Designing a minibinder for a Prevotellaceae lysozyme

Burying a polar group costs it the company of water, and an interface has to repay that cost with a well-placed partner. The site on this Prevotellaceae lysozyme poses the problem in several forms, since its helices and loops mix charged side chains, aromatic rings and exposed backbone. The complexes discussed here are modeled, and every binding outcome is predicted from them rather than measured.

The target sequence is: MQITDTLLQKLMEMEGCRLSAYRDEGGVPTIGYGHTRGVRMGDRISPQQARDWLLQDATEVMRQVRRLHVARTEAQLEALTSFAFNVGIGRLKQSTLLKTIRQGGSKAAIQRQFKRWVYAGGSKLPGLVARRQWEAEHFFAPSYPTDDEIIDRV

The starting binder, a helical protein of 77 residues, is: DFEDDVDEILEEYPNLSKKQKKQIRKAAKKLKKKIPKDLSWILSAILDLIQNDADIFLELVEIGSDELVEYFKAKYR

Here is the predicted structure of the unmutated complex.
Amino acid sequence: MQITDTLLQKLMEMEGCRLSAYRDEGGVPTIGYGHTRGVRMGDRISPQQARDWLLQDATEVMRQVRRLHVARTEAQLEALTSFAFNVGIGRLKQSTLLKTIRQGGSKAAIQRQFKRWVYAGGSKLPGLVARRQWEAEHFFAPSYPTDDEIIDRV
Amino acid sequence: DFEDDVDEILEEYPNLSKKQKKQIRKAAKKLKKKIPKDLSWILSAILDLIQNDADIFLELVEIGSDELVEYFKAKYR
């Protein structure tokens, strides 16, 4: 599965975009939709470059999430990709969210674990609350099986 | 807020004694003040730990906030 236009648009809405380099909360030079690789303060990019880097970065995160072998549907893969893109793959790997999914936890249990990850800048942020809510709902949206669940030949 | 999120967890998991819940609330409130703003994701990790293993959380609080921050940075690397 590749990044769909729907997921890309959702990430663009949730990440925001800056066309001039800035420092994130950890002091890391950042540009576009949260891109950090090779960024130096003073860099500027076009909107198209920001979109292209978002696609590349989200594709890599989706590959990392796919390697966890926990997503059964494309919607689950998308929800976890959005989560890992924002929170970090290492935090997903060690989270009770991932543990709960692997153990076959209930919808309520899984959704509650998504909603724990809402703190940045010293406080609970409404934008993160909304993002976690969308990810929790999307995880259970009707969707196609992932490649692992599909026979590749017609 | 964070204290409300801690309370929600403690109400959902009533196997803890009243004394343990009081200790957890007190420790969590204290830690909130000591976590650097650029490491605020640790607040989410603290909620996760309290839910998973409150005894480990209380042990980590006893060793100090700097050591706790390093624990989470290493665990979630």
């Amino acid at each position: 599965m590749q990044i769909t236009d729907t997921l890309l648009q959702k990430l663009m809405e949730m990440e925001g975009c800056r066309l001039s380099a800035y420092r994130d909360e950890g002091g890391v030079p950042t540009i576009g939709y949260g891109h950090t690789r090779g960024v130096r303060m003073g860099d500027r990019i076009s909107p198209q470059q920001a979109r292209d880097w978002l696609l590349q970065d989200a594709t890599e995160v989706m590959r990392q999430v796919r390697r966890l072998h926990v997503a059964r549907t494309e919607a689950q893969l998308e929800a976890l990709t959005s989560f890992a893109f924002n929170v970090g793959i290492g935090r997903l790997k060690q989270s009770t969210l991932l543990k709960t999914i692997r153990q076959g936890g209930s919808k309520a249990a899984i959704q509650r674990q998504f909603k724990r990850w809402v703190y940045a800048g010293g406080s609970k942020l409404p934008g993160l609350v909304a993002r976690r809510q969308w990810e929790a709902e999307h995880f259970f949206a009707p969707s196609y099986p992932t490649d692992d669940e599909i026979i590749d030949r017609v | 807020d964070f204290e409300d999120d801690v309370d929600e967890i403690l109400e959902e998991y009533p196997n803890l004694s009243k004394k343990q819940k009081k200790q957890i609330r007190k420790a969590a409130k204290k830690l909130k003040k000591k976590i650097p703003k650029d490491l605020s994701w640790i607040l989410s990790a603290i909620l996760d730990l309290i839910q998973n293993d409150a005894d480990i959380f209380l042990e980590l609080v006893e060793i100090g906030s700097d050591e706790l921050v390093e624990y989470f940075k290493a665990k979630y690397r």

The binder lays its third helix across the target's Thr96 and the stretch from Arg116 to Gly122. Its first helix reaches target Tyr119, and its fifth meets target Arg91 and Gln94. All substitutions are in the binder, and each design is made from the best design so far.

With D48S, Q51E and K75Y in place, predicted binding is far stronger than for the starting design. On helix 3, Asp48 hydrogen-bonds to target Thr96, whereas the smaller Ser48 bonds to Gln113. Glu51 trades the glutamine's hydrogen bonds to target Gln113 and Arg116 for salt bridges with Arg112 and Arg116, although binder Glu12 loses its bridge to Arg112. On helix 5, Tyr75 keeps the lysine's contact with target Gln94 and adds a hydrogen bond. The credit cannot be divided from this design alone, and all three substitutions are carried forward.

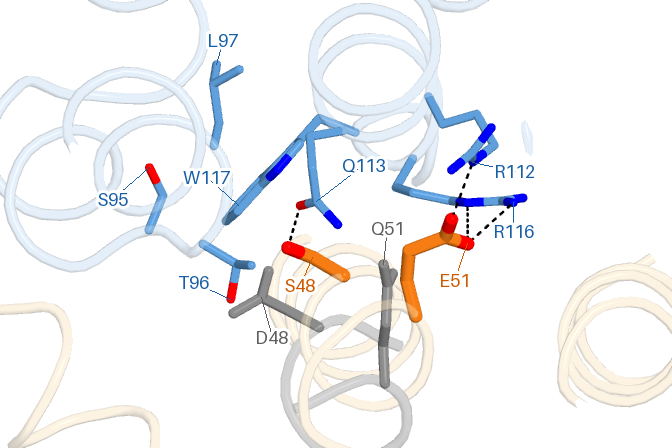
D48S and Q51E near target Thr96, Arg112, Gln113 and Arg116, with old side chains gray, new ones orange and target residues blue. The close-ups each come from a single predicted structure, whose polar contacts are dashed; a bond that most other predictions lack is treated as absent in the text.

If the reversal S48D is tested, it is expected to come out behind the best design so far. Aspartate regains the bonds to target Thr96 but gives up those to Gln113, and binder Ser44 and Leu47 lose contacts with target Tyr119. Its hydrogen bonds may not repay the burial of its charge, and serine stays.

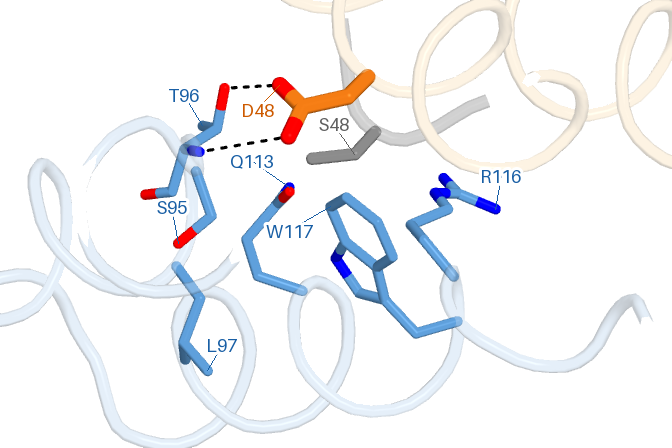
S48D among target Thr96, Gln113 and Trp117.

The next substitution is S48K, and the result is a far looser predicted binder. Where serine bonds to target Gln113, lysine's contacts are unknown because no reliable complex emerges. A long cationic chain probably fits poorly in this confined spot near target Arg116.

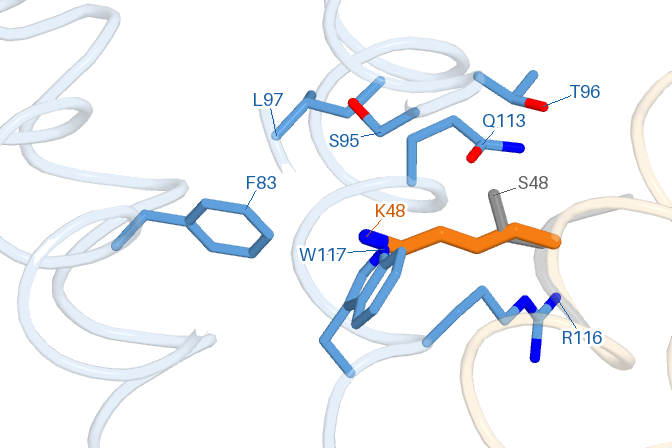
S48K laid onto the earlier pose, near target Thr96, Gln113 and Arg116.

With L47A in place, modeled binding is far weaker than for the best design so far. Leu47, on helix 3, rests against target Arg116 and Tyr119, and the alanine variant cannot be placed with confidence. The leucine likely covers the arginine's hydrocarbon stem and the tyrosine ring, which a methyl group cannot do.

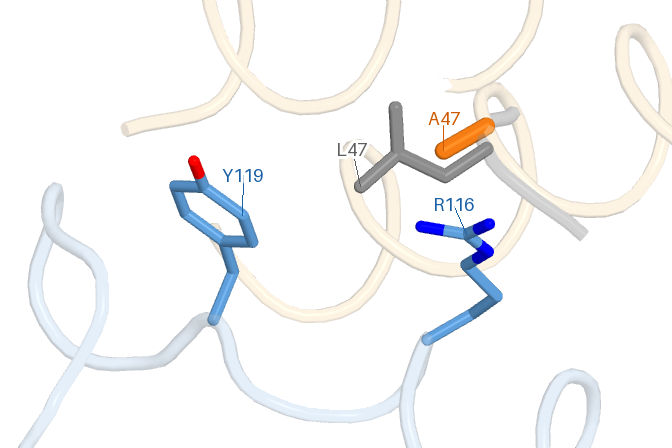
L47A superimposed on the earlier pose, beside target Arg116 and Tyr119.

D1E is predicted to come out level with the best design so far. The N-terminal Asp1 hydrogen-bonds through its backbone to target Tyr119, while Glu1 only grazes that residue. This bond at the chain's end seems to matter little, and Asp1 is retained.

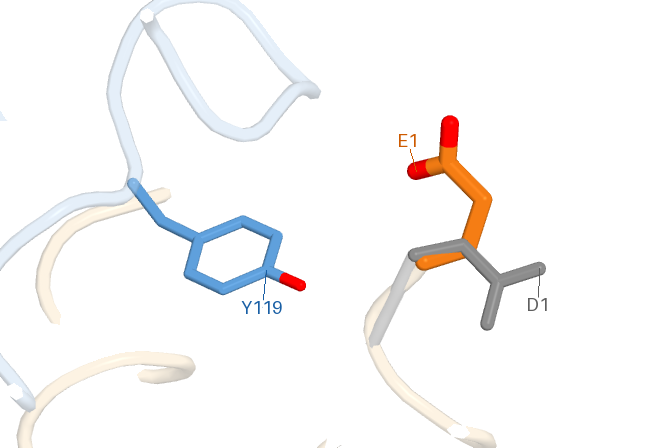
D1E beside target Tyr119.

The next design combines S48A, N52D and E67K, and it is a tighter predicted binder than the best so far. Ala48 loses the hydroxyl's bond, but its backbone bonds to target Thr96 and Gln113 and it sits against Arg116. Further along helix 3, Asp52 stays against target Thr96 and exchanges the asparagine's hydrogen bonds to Thr100 and Gln113 for a salt bridge with Lys99. Position 67, on helix 5, has no lasting contact before or after. A snug methyl group and a new charge pair are both plausible contributors, though neither is isolated. All three substitutions are kept.

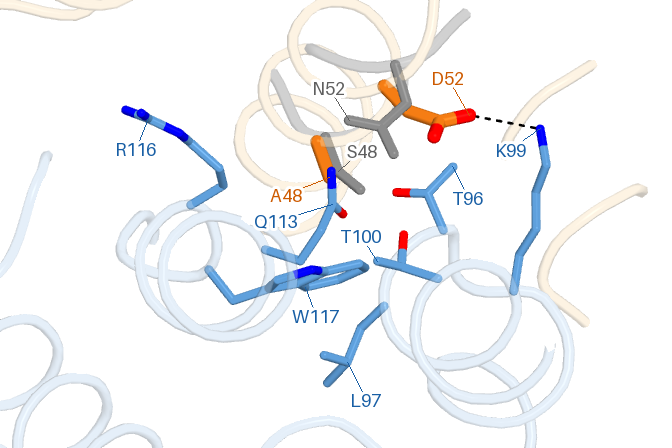
S48A and N52D with target Thr96, Lys99, Gln113 and Arg116.

With D5F, I56T and Y76P in place, predicted binding is far weaker, and the binder's placement is uncertain. Phenylalanine cannot reproduce the hydrogen bond to target Tyr119 or the salt bridge to Lys124 that Asp5 makes from helix 1. Proline removes a ring that lies against target Arg91, Gln94 and Trp117, and may distort helix 5. Ile56, on helix 4, only brushes target Lys99, so it is the least likely cause.

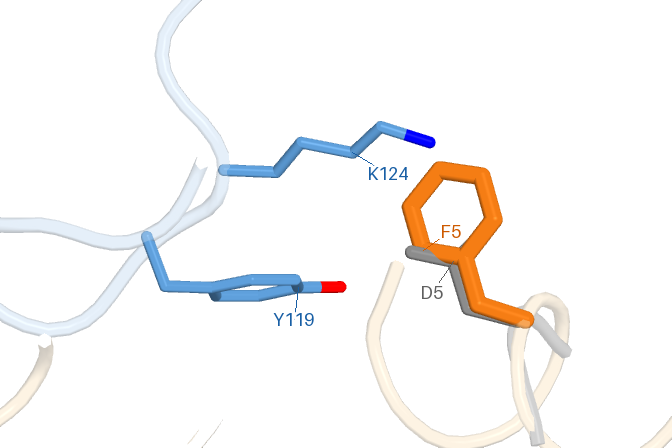
D5F laid onto the earlier pose, near target Tyr119 and Lys124.

If P14E, K37E and S44D are tested together, they are expected to fall far behind. Binder Ser44 hydrogen-bonds to the backbone of target Arg116, Val118 and Tyr119, a close fit that a larger, charged group may upset. In the binder's loops, Lys37 touches target Gly121 and Pro14 has no regular partner. The variant gives no dependable complex in which to check this reading.

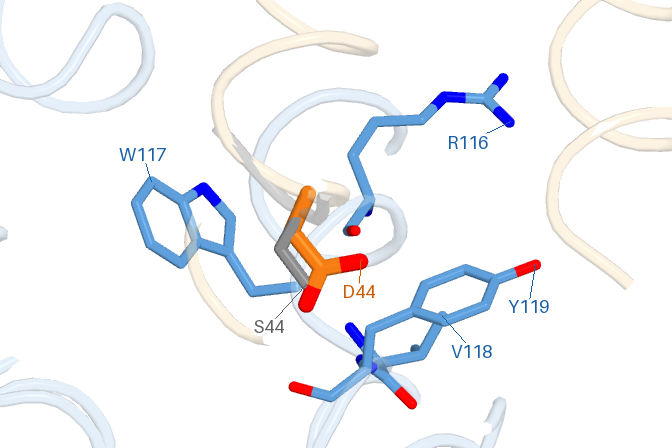
S44D overlaid on the earlier pose, against target Arg116 through Tyr119.

Next come E8W, L43M and E51D, which give a far looser predicted binder. Beforehand, Glu8 on helix 1 scarcely reaches target Arg116, Leu43 on helix 3 leans on Tyr119, and Glu51 bridges Arg112 and Arg116. The new contacts are unresolved. Aspartate may be too short to span the arginines, but the other substitutions could share the blame.

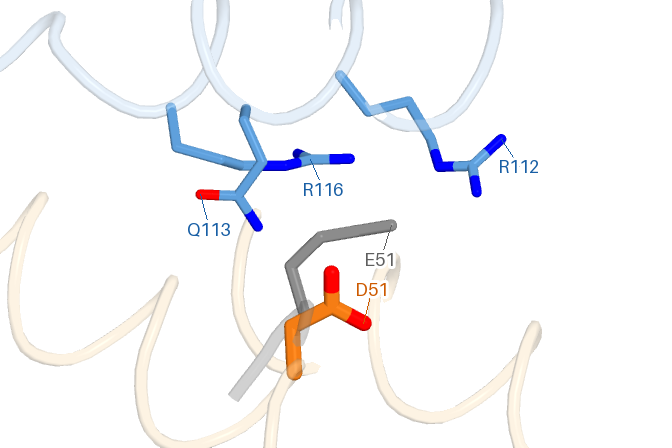
E51D laid onto the earlier pose, near target Arg112, Gln113 and Arg116.

With D38R, S44V and Y76D in place, computed binding is far weaker, with no settled arrangement of the chains. Valine lacks the hydroxyl that Ser44 offers the target backbone, and aspartate cannot match the broad contact of Tyr76 with target Arg91, Gln94 and Trp117. These seem likelier causes than the change at binder loop residue Asp38, which hardly meets target Glu25.

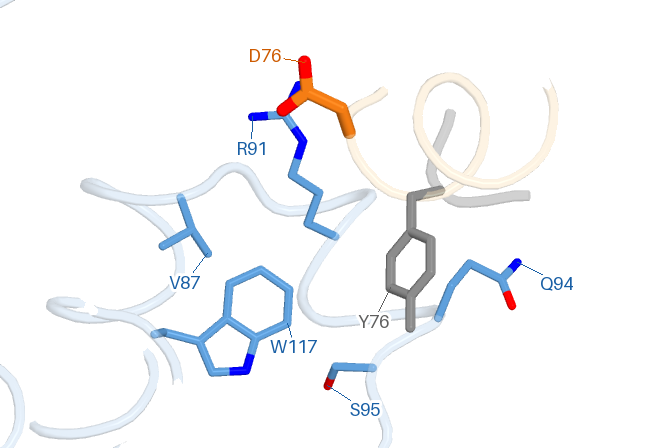
Y76D superimposed on the earlier pose, near target Arg91, Gln94 and Trp117.

If A48D is tested alone, it is predicted to finish far behind the best design so far. Aspartate presses against target Ser95, Thr96 and Trp117 and adds hydrogen bonds to Thr96, but loses alanine's contacts with Gln113 and Arg116. Elsewhere polar contacts appear, including a bridge from binder Glu8 to target Arg116, while binder Ser40, Leu47 and Glu51 lose some packing. Extra polar bonds apparently do not compensate for a buried charge and a disturbed helix fit.

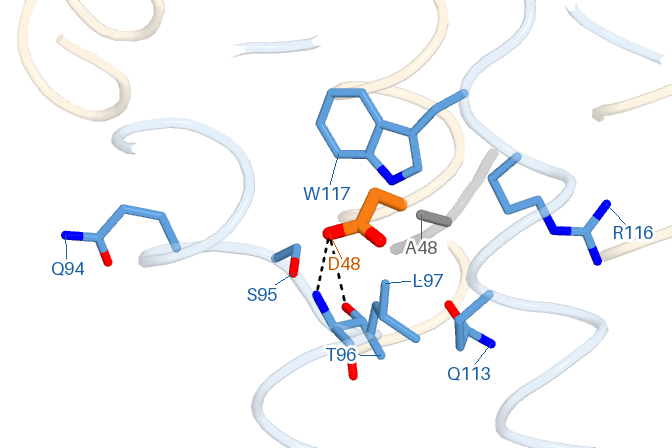
A48D among target Ser95, Thr96, Gln113 and Trp117.

The design carrying D5A, S40A and A45L is a far looser predicted binder, and its position on the target is unclear. The alanines remove the groups with which Asp5 binds target Tyr119 and Lys124, and Ser40, on helix 3, binds the Gly122 backbone. Binder Ala45 already touches target Trp117, so leucine may crowd that ring. Any of these could explain the loss.

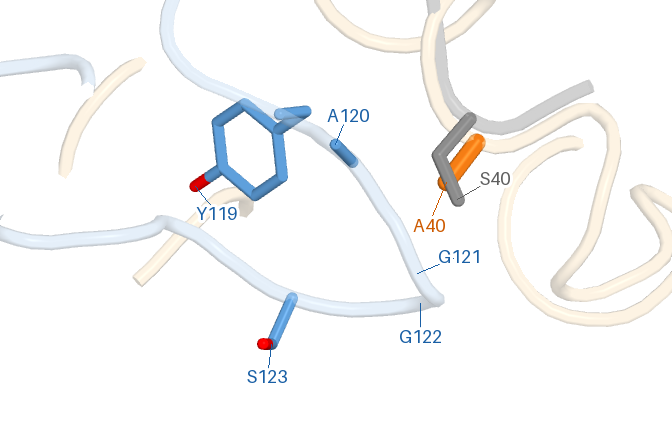
S40A laid onto the earlier pose, beside target Tyr119, Ala120 and Gly122.

With D1L, E8I and Y76F in place, expected binding is far weaker. The old contacts do not readily explain this, and no trustworthy new ones are available. Asp1 uses its backbone to bind target Tyr119, Glu8 is marginal at Arg116, and phenylalanine keeps the ring that meets Arg91, Gln94 and Trp117. The lost negative charges or the missing hydroxyl might matter.

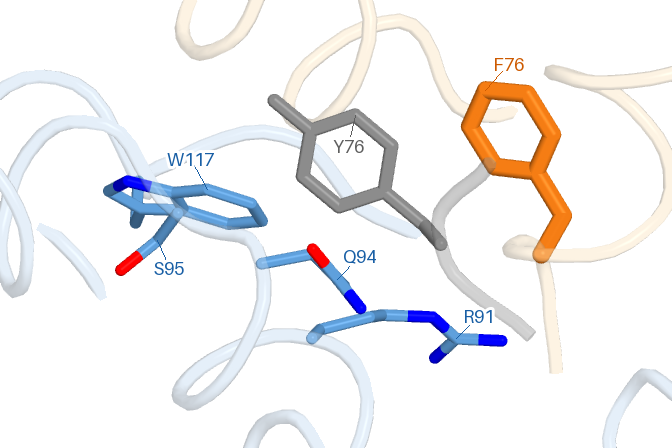
Y76F overlaid on the earlier pose, near target Arg91, Gln94 and Trp117.

If E51Q is tested alone, it is expected to trail the best design so far by a wide margin. Glutamine has nearly the shape of glutamate but cannot form its salt bridges with target Arg112 and Arg116, and no convincing complex forms. This points to the charge itself. The starting design does dock with Gln51, so the size of the penalty may depend on the surrounding sequence.

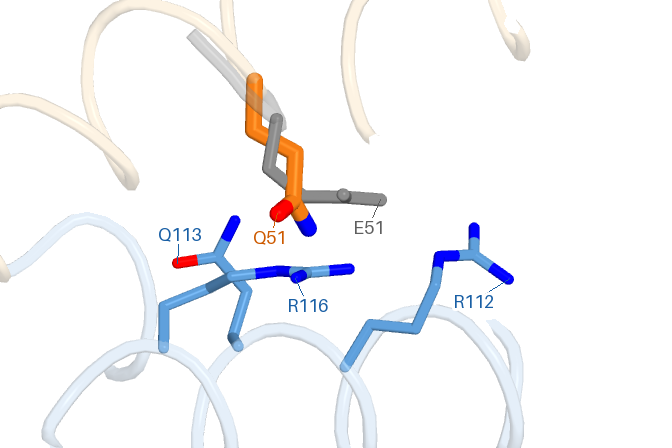
E51Q laid onto the earlier pose, facing target Arg112, Gln113 and Arg116.

The next substitution is Y13Q, and the result is a tighter predicted binder than the best so far. Neither residue at this loop position holds a steady contact with the target. Elsewhere, binder Asp52 gains packing against target Lys99, and binder Tyr75 gains a hydrogen bond to Gln94. The effect appears indirect, and the contacts do not show how it arises. Gln13 is carried forward.

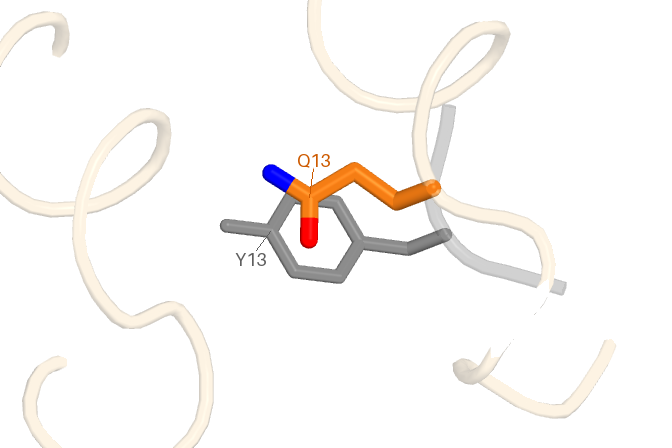
Y13Q, with no target residue near enough to be drawn.

With E51H, Y76Q and R77T in place, predicted binding is far weaker, and the binding mode is undetermined. Histidine cannot supply the negative charge that pairs with target Arg112 and Arg116, and glutamine lacks the ring that Tyr76 sets against Arg91, Gln94 and Trp117. The binder's terminal Arg77 only skims target Gly90 and probably matters less.

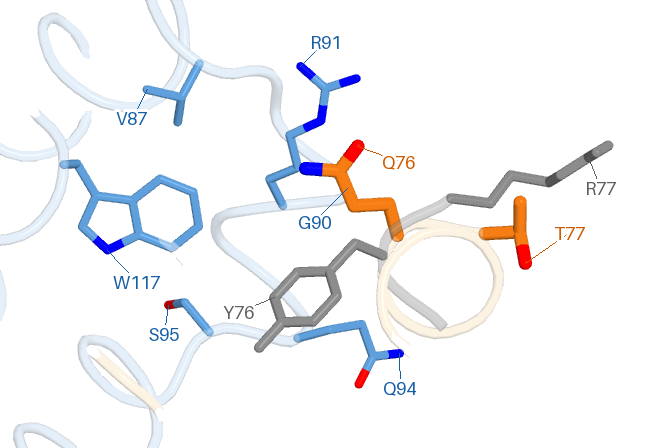
Y76Q and R77T superimposed on the earlier pose, near target Gly90, Arg91, Gln94 and Trp117.

A design with A48M, I56Q and Y75H is predicted to come out far behind. Met48 lies against target Ser95, Thr96 and Trp117 without alanine's backbone bonds, and binder Ser44 loses its bonds to target Val118 and Tyr119, as though added bulk shifts the helix. His75 gives up the hydrogen bond and most of the contact with target Gln94, and Gln56 loses a faint contact with Lys99. New hydrogen bonds from binder Ser40, Glu51 and Asp52 do not rescue the combination.

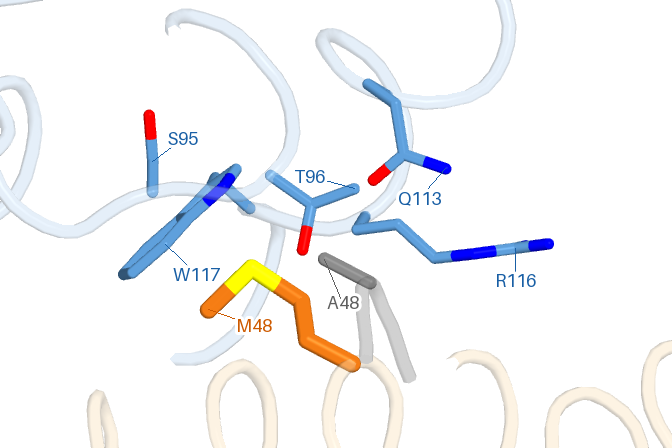
A48M among target Ser95, Thr96 and Trp117.

The combination F2L, S44D and E51L yields a far looser predicted binder. On helix 1, Leu2 keeps the backbone bond to target Tyr119 but loses the phenylalanine's packing there. Asp44 still bonds to the backbone of target Val118 and Tyr119 but not Arg116, perhaps because a carboxylate cannot donate a hydrogen bond. Leu51 touches target Arg112 and Arg116 without pairing with their charges, and binder Lys37, Ala45 and Leu47 also lose contacts. No single cause is isolated.

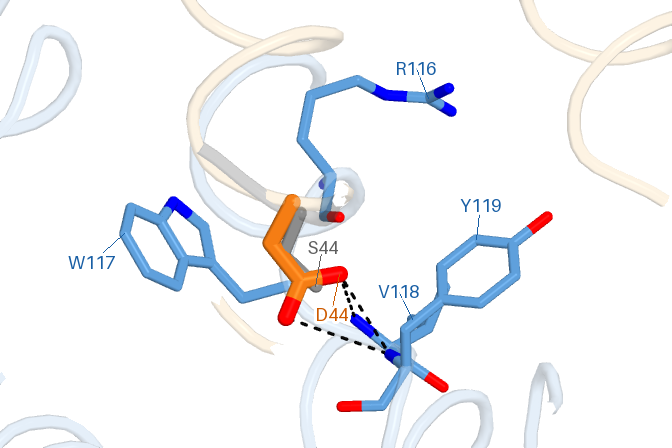
S44D against target Arg116, Trp117, Val118 and Tyr119.

With D1I, I9Q and K37S in place, modeled binding is far weaker, and the variant finds no reliable orientation. Glutamine puts a polar group where Ile9, on helix 1, rests on target Arg116. Serine may be too short to follow Lys37 along target Gly121 and Gly122, and D1I removes a charge near Tyr119. Their separate costs are unknown.

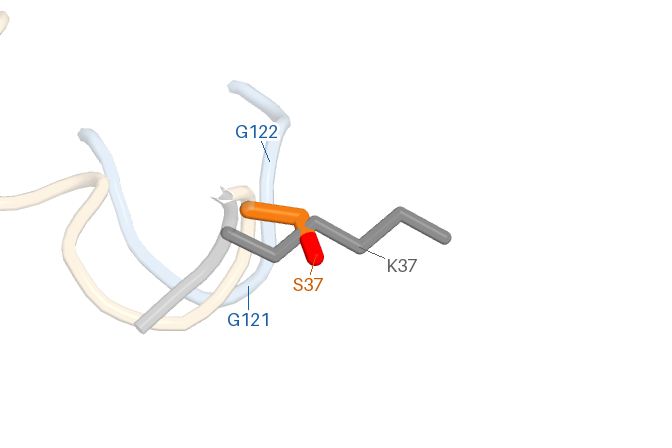
K37S laid onto the earlier pose, beside target Gly121 and Gly122.

The best design overall is the one produced by Y13Q. It differs from the start by Y13Q, D48A, Q51E, N52D, E67K and K75Y, and is predicted to bind far better, through a confidently modeled interface.

Its sequence is: DFEDDVDEILEEQPNLSKKQKKQIRKAAKKLKKKIPKDLSWILSAILALIEDDADIFLELVEIGSDKLVEYFKAYYR

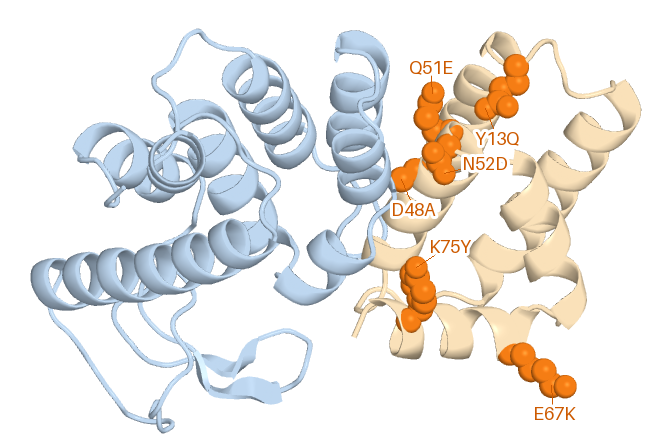
The final complex, with the target pale blue, the binder pale orange and the side chains that differ from the start as orange spheres.

The predictions favor a binder whose third helix sits close against the target, with acidic side chains reaching the basic residues alongside. Single substitutions give the firmest lessons: glutamate at 51 for target Arg112 and Arg116, leucine's bulk at 47 for Arg116 and Tyr119, and a small neutral residue, alanine or serine, at 48. Aspartate and lysine are disfavored at 48, and methionine probably is too.

Evidence from combined substitutions is less direct. It favors serines at binder positions 40 and 44 for the target's loop backbone, alanine at 45 beside Trp117, aspartates at 5 and 52 for Lys124 and Lys99, and tyrosines at 75 and 76 around Gln94, with binder Phe2, Ile9, Lys37 and Leu43 completing the packing. The changes to avoid, by these predictions, are neutralizing position 51, trimming position 47, and forcing charge or bulk into the tight center of helix 3, even when doing so offers new hydrogen bonds.